Substitutions in an antibody Fv against a DUF6894 protein

The target was a DUF6894 domain-containing protein from Alphaproteobacteria: MPRYYFDIKDGQDFPDAEGSEWPDLNAARVEAVRYAAEVLKEMPERFWHCEAWLMSVFDQHRQPLFTLKFVAETAPLPKAA

The starting Fv, numbered sequentially along each chain, was: VH: QVQLQESGPGLVKPSETLSLTCTVSGFSDSYYGDHWVRQAPGKGLEWLGVIFDDSSTKYNTPFTSRLTISVDTSKNQFSLKLSSVTAADTAVYYCARRSSPNSHHWGQGTLVTVSS VL: EIVLTQSPDFQSVTPKEKVTITCRASQSVGIDLHWYQQKPDQSPKLLIKHASILLSGIPSRFSGSGSGTDFTLTINSLEAEDAATYYCQQSDTFPYTFGQGTKLEIK

All structures were predicted, and every binding outcome was computed from their interfaces rather than measured.

The first design put arginine in place of VL His50, and predicted binding was unchanged from the starting Fv, which remained the reference. Histidine had rested against target Arg34 and Glu38. Arginine formed salt bridges with target Glu31 and Glu38 but brought its positive charge near Arg34, so attraction and repulsion may have cancelled.

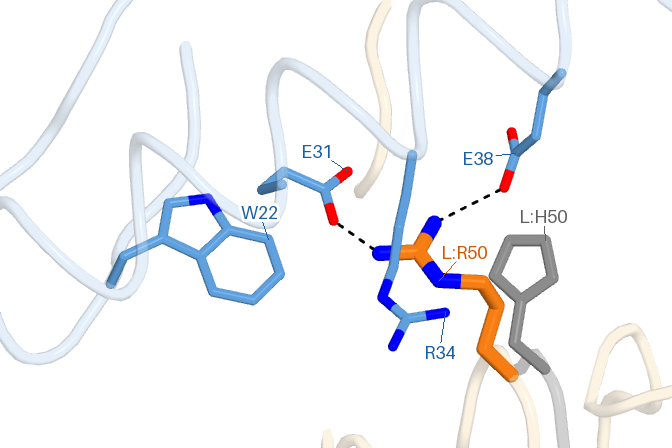
Arginine (orange) in place of VL His50 (gray), with target Trp22, Glu31, Arg34 and Glu38 (blue). The close-ups each come from a single predicted structure, whose polar contacts are dashed; only those that persist from model to model count as bonds in the text.

Serine in place of VH Asp29, together with isoleucine in place of VH Pro101, ranked level with the reference and was not kept. Serine largely gave up the aspartate's contact with target Phe14. Isoleucine preserved the proline's packing against target Phe6 and Tyr35, reached Glu31 and added a backbone hydrogen bond to Tyr35. The substitutions could have been individually neutral or mutually offsetting.

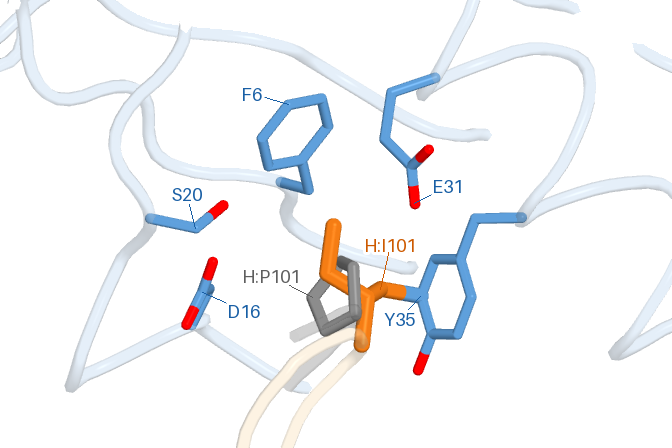
Isoleucine in place of VH Pro101, with target Phe6, Glu31 and Tyr35.

With glutamine in place of VL Asp32, predicted binding was greatly reduced. Aspartate had formed a salt bridge with Lys41 on a target helix, whereas the variant could not be placed reliably. A neutral amide can hydrogen bond but cannot form an ion pair, which suggested that the charge mattered.

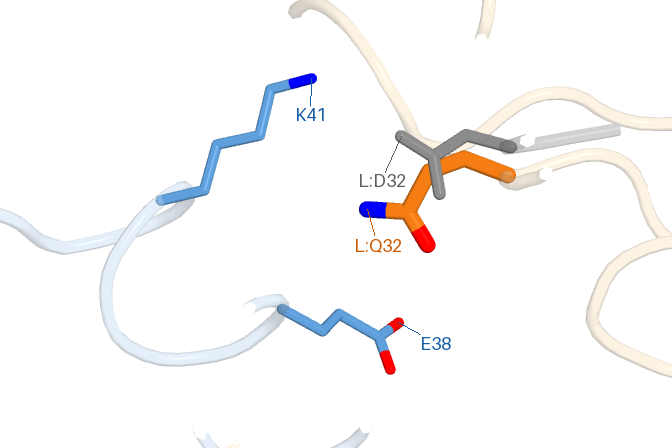
Glutamine in place of VL Asp32, with target Glu38 and Lys41.

Phenylalanine in place of VH Tyr31 was computed to be unfavorable. The tyrosine had nestled among target Ile8, Asp10, Phe14, Val39 and Arg46, hydrogen bonding to Asp10 and Trp53. The new contacts were uncertain, but phenylalanine lacks only the hydroxyl, so loss of those hydrogen bonds was the likely cause.

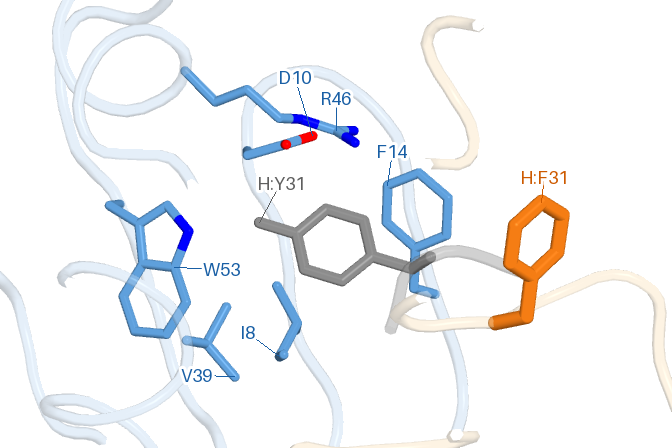
Phenylalanine in place of VH Tyr31, overlaid on the reference pose, with target Ile8, Asp10, Phe14 and Trp53.

A design with asparagine in place of VH Ser100 and leucine in place of VH Pro101 ranked worse than the reference. In CDR-H3, serine had only grazed the target, while proline lay against target Phe6 and Tyr35. No dependable binding geometry emerged. Added bulk or the loss of proline's rigidity might have disturbed the loop, but neither substitution could be singled out.

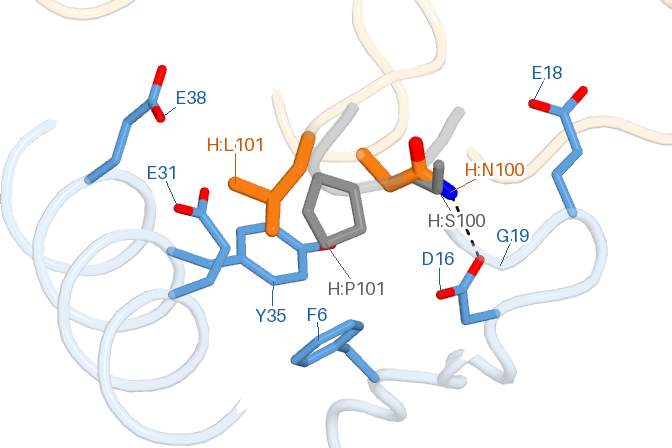
Asparagine and leucine in place of VH Ser100 and Pro101, with target Phe6, Asp16, Glu18 and Tyr35.

Lysine in place of VH Arg98 left predicted binding unchanged, and arginine was retained. Lysine kept the salt bridge to target Glu38 but lost the packing against Tyr35, while VH His105 gained packing against target Glu18. Positive charge appeared to be the main requirement at this position.

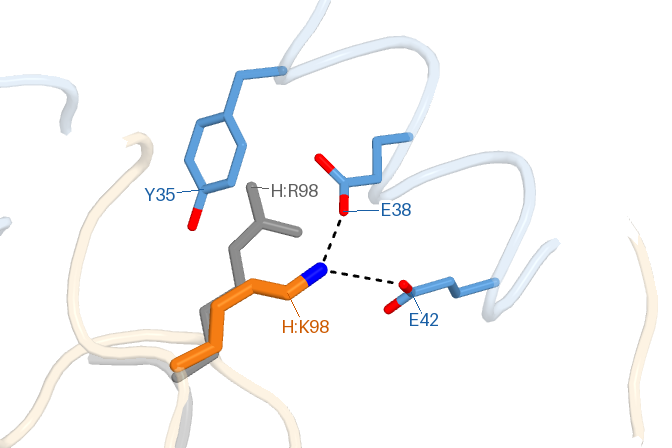
Lysine in place of VH Arg98, with target Tyr35, Glu38 and Glu42.

Combining glutamate in place of VH Asp53 with asparagine in place of VL Tyr96 was computed to be strongly unfavorable. Aspartate had contacted target Phe14 and paired with Arg46, and tyrosine had hydrogen bonded to target Glu42. Lengthening one side chain and shortening the other could have spoiled the fit at either site, but the model was too uncertain to say which.

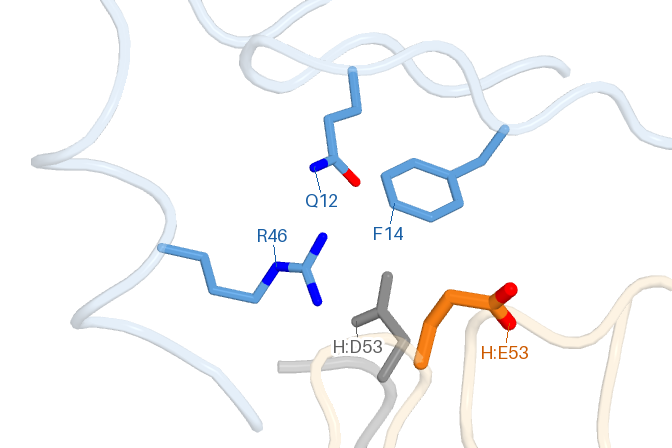
Glutamate in place of VH Asp53, with target Gln12, Phe14 and Arg46.

The design with glycine in place of VL Asp32 was predicted to bind much more weakly. Its position on the target was poorly defined. Glycine and glutamine differ widely in size and flexibility, so their shared inability to form the salt bridge with target Lys41 was the simplest explanation for both results.

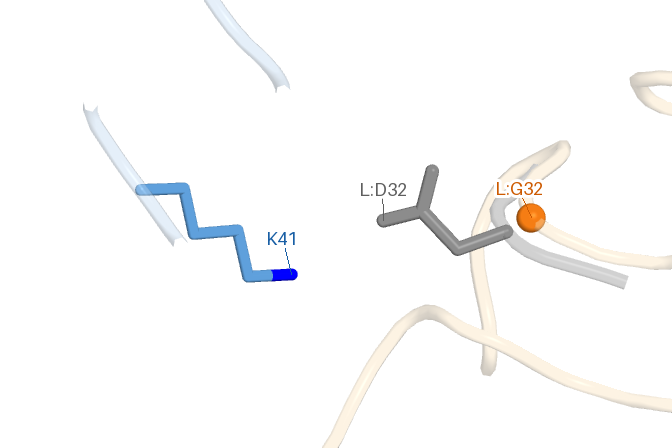
Glycine in place of VL Asp32, with target Lys41.

Arginine in place of VH Asn102, paired with glutamate in place of VL Asp32, reduced predicted binding. Asparagine had hydrogen bonded to target Ser20 and lain against Trp22; the new contacts could not be assigned. Glutamate preserved the charge that had paired with target Lys41, perhaps explaining a milder loss than with glutamine or glycine. Its extra length, the bulky arginine or both could have caused the decline.

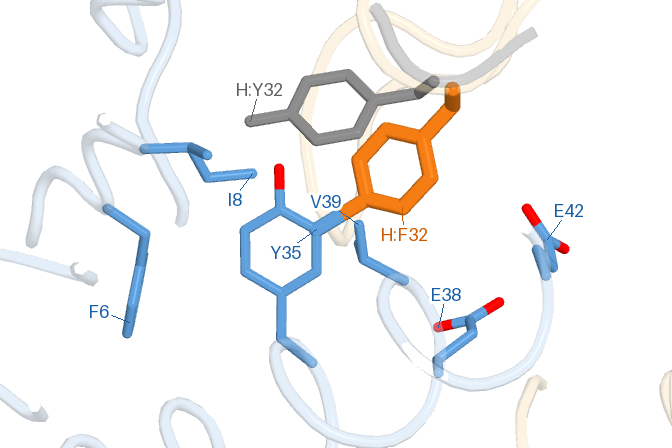
Phenylalanine in place of VH Tyr32, with target Ile8, Tyr35, Glu38 and Val39.



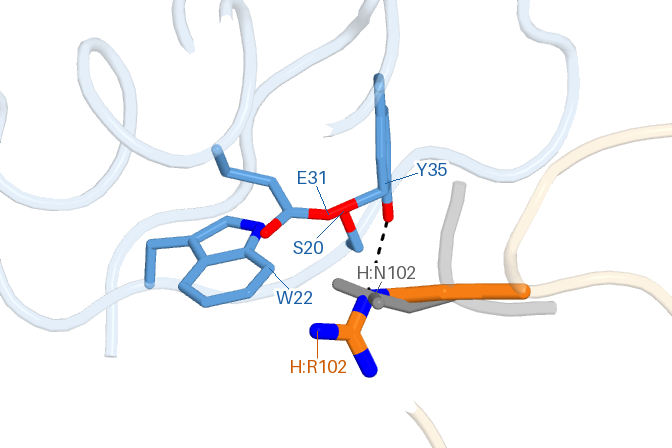
Arginine in place of VH Asn102, with target Ser20 and Trp22.

Just before that pair, a design with phenylalanine in place of VH Tyr32 and threonine in place of VL Ile53 had ranked about the same as the reference and was set aside. The ring still met target Tyr35 and Val39, exchanging Ile8 for Glu38, so its hydroxyl seemed dispensable. Threonine contacted target Trp22, whereas isoleucine had met Arg34.

With tyrosine in place of VH Ser103 and histidine in place of VL Lys49, the Fv ranked far worse. Serine had hydrogen bonded to target Glu18, and the framework lysine had formed a salt bridge with target Glu31. The variant gave no reliable complex. Crowding by tyrosine and loss of charge with the mostly neutral histidine were both plausible causes.

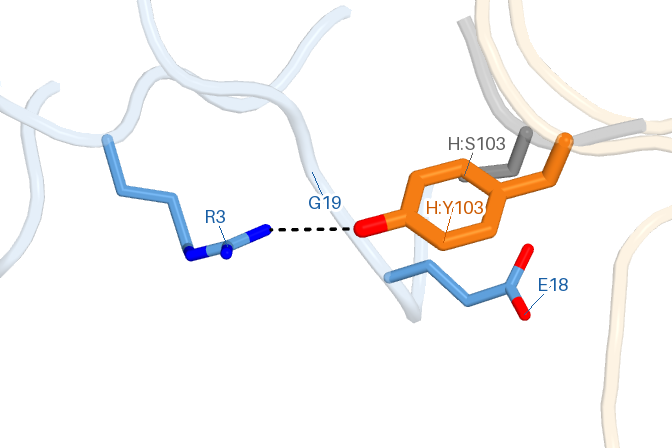
Tyrosine in place of VH Ser103, with target Arg3, Glu18 and Gly19.

Methionine in place of VH Pro101 was computed to be unfavorable. Whether it kept the proline's contacts with target Phe6 and Tyr35 was unclear. Since the isoleucine design had held level and the leucine design had fallen, each with a second substitution, hydrophobicity alone seemed insufficient. The loop may prefer residues that restrict the backbone, as proline and beta-branched isoleucine do.

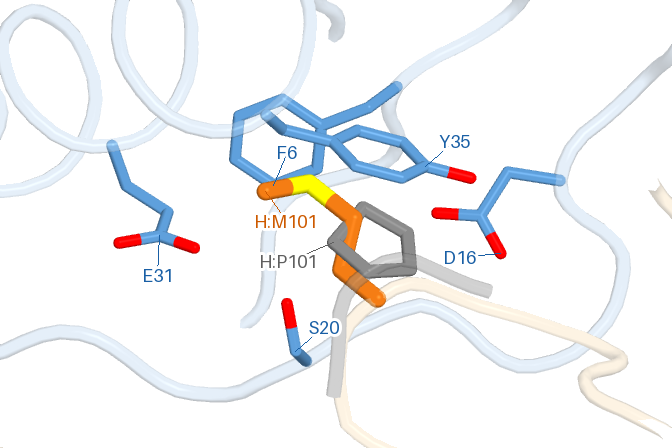
Methionine in place of VH Pro101, with target Phe6, Glu31 and Tyr35.

Arginine in place of VH Tyr32 greatly improved predicted binding, and this design became the reference. Tyrosine had sat against target Ile8, Tyr35 and Val39, yet arginine made no consistent contact with the target. The contacts therefore did not explain the gain.

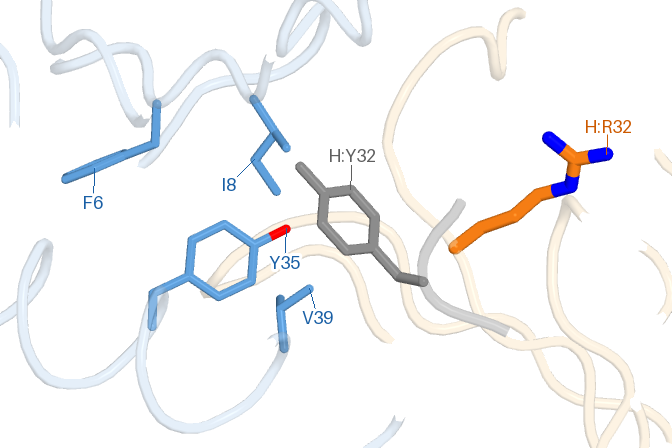
Arginine in place of VH Tyr32, with target Phe6, Ile8, Tyr35 and Val39.

On that background, alanine in place of VH Gly33 and threonine in place of VL Ile53 ranked better, and both were carried forward. Isoleucine had touched target Trp22 and Arg34 in this reference; threonine kept the Trp22 contact and hydrogen bonded to Arg34. Alanine brushed target Glu42, where glycine had made no lasting contact, and VL Ser56 gained a hydrogen bond to target Glu21. A polar partner for Arg34 or a stiffer CDR-H1 might have helped, but neither substitution was tested alone, and threonine had earlier been part of a neutral pair.

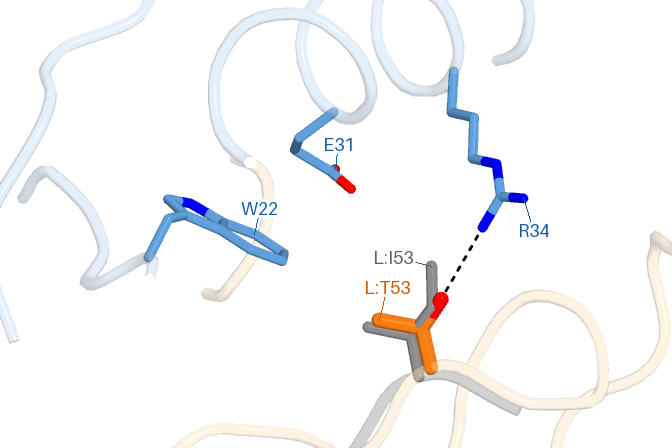
Threonine in place of VL Ile53, with target Trp22, Glu31 and Arg34.

With isoleucine in place of VH Asp53, the Fv was predicted to bind more tightly and became the reference. The salt bridge to target Arg46 gave way to packing against Met43 and Arg46, while contact with Phe14 persisted. VH Tyr31 regained its hydrogen bonds to target Asp10 and Trp53, absent in the preceding reference. Hydrogen bonds from VH Ser30 to the target Ala17 backbone and from VL Tyr96 to target Glu42 were lost, as was packing between VH Arg98 and target Glu38. Covering a largely nonpolar patch apparently outweighed these losses.

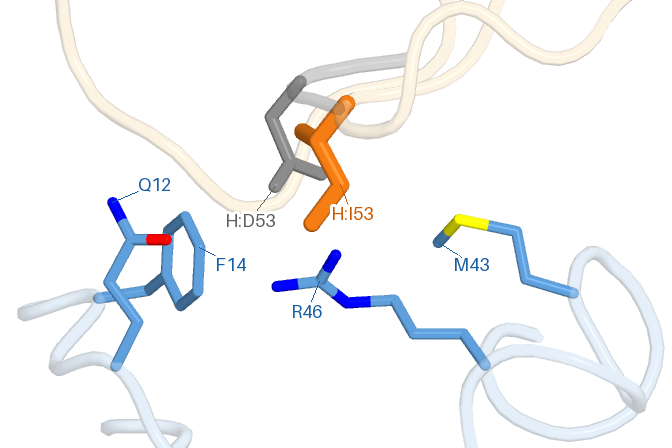
Isoleucine in place of VH Asp53, with target Phe14, Met43 and Arg46.

The best design carried VH Arg32, Ala33 and Ile53 with VL Thr53, had a confidently predicted interface and ranked far better than the start: VH: QVQLQESGPGLVKPSETLSLTCTVSGFSDSYRADHWVRQAPGKGLEWLGVIFIDSSTKYNTPFTSRLTISVDTSKNQFSLKLSSVTAADTAVYYCARRSSPNSHHWGQGTLVTVSS VL: EIVLTQSPDFQSVTPKEKVTITCRASQSVGIDLHWYQQKPDQSPKLLIKHASTLLSGIPSRFSGSGSGTDFTLTINSLEAEDAATYYCQQSDTFPYTFGQGTKLEIK

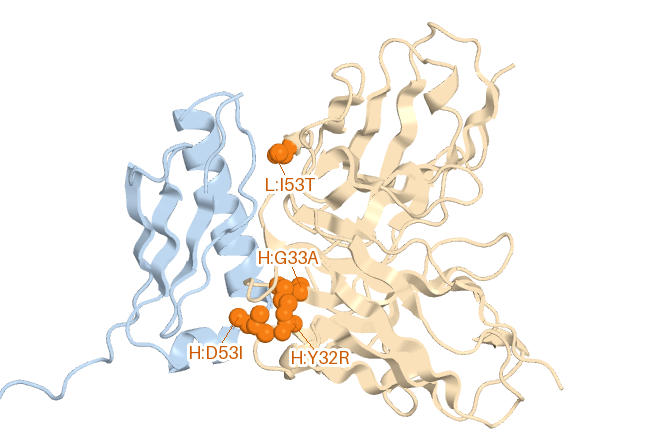
The final complex, with the target pale blue, the Fv pale orange and side chains that differ from the start as orange spheres.

Overall, the predictions favored a hydrophobic center flanked by matched charges. At the center, VH Tyr31 supplied a ring for target Ile8, Phe14 and Val39 and a hydroxyl for Asp10 and Trp53. Nonpolar VH Phe52 and Ile53 covered target Met43, and compact VH Pro101 met target Phe6 and Tyr35. Along the target's helical face, Lys41 called for acidic partners at VL 32 and 92, Glu38 and Glu42 for a positive side chain at VH 98, and Glu31 paired with VL Lys49. Small polar residues fitted at VH 103 and VL 53, beside target Glu18 and Arg34. Arginine was strongly favored at VH 32, for unclear reasons. The predictions disfavored removing the charge at VL 32, removing the hydroxyl at VH 31 and placing flexible methionine at VH 101.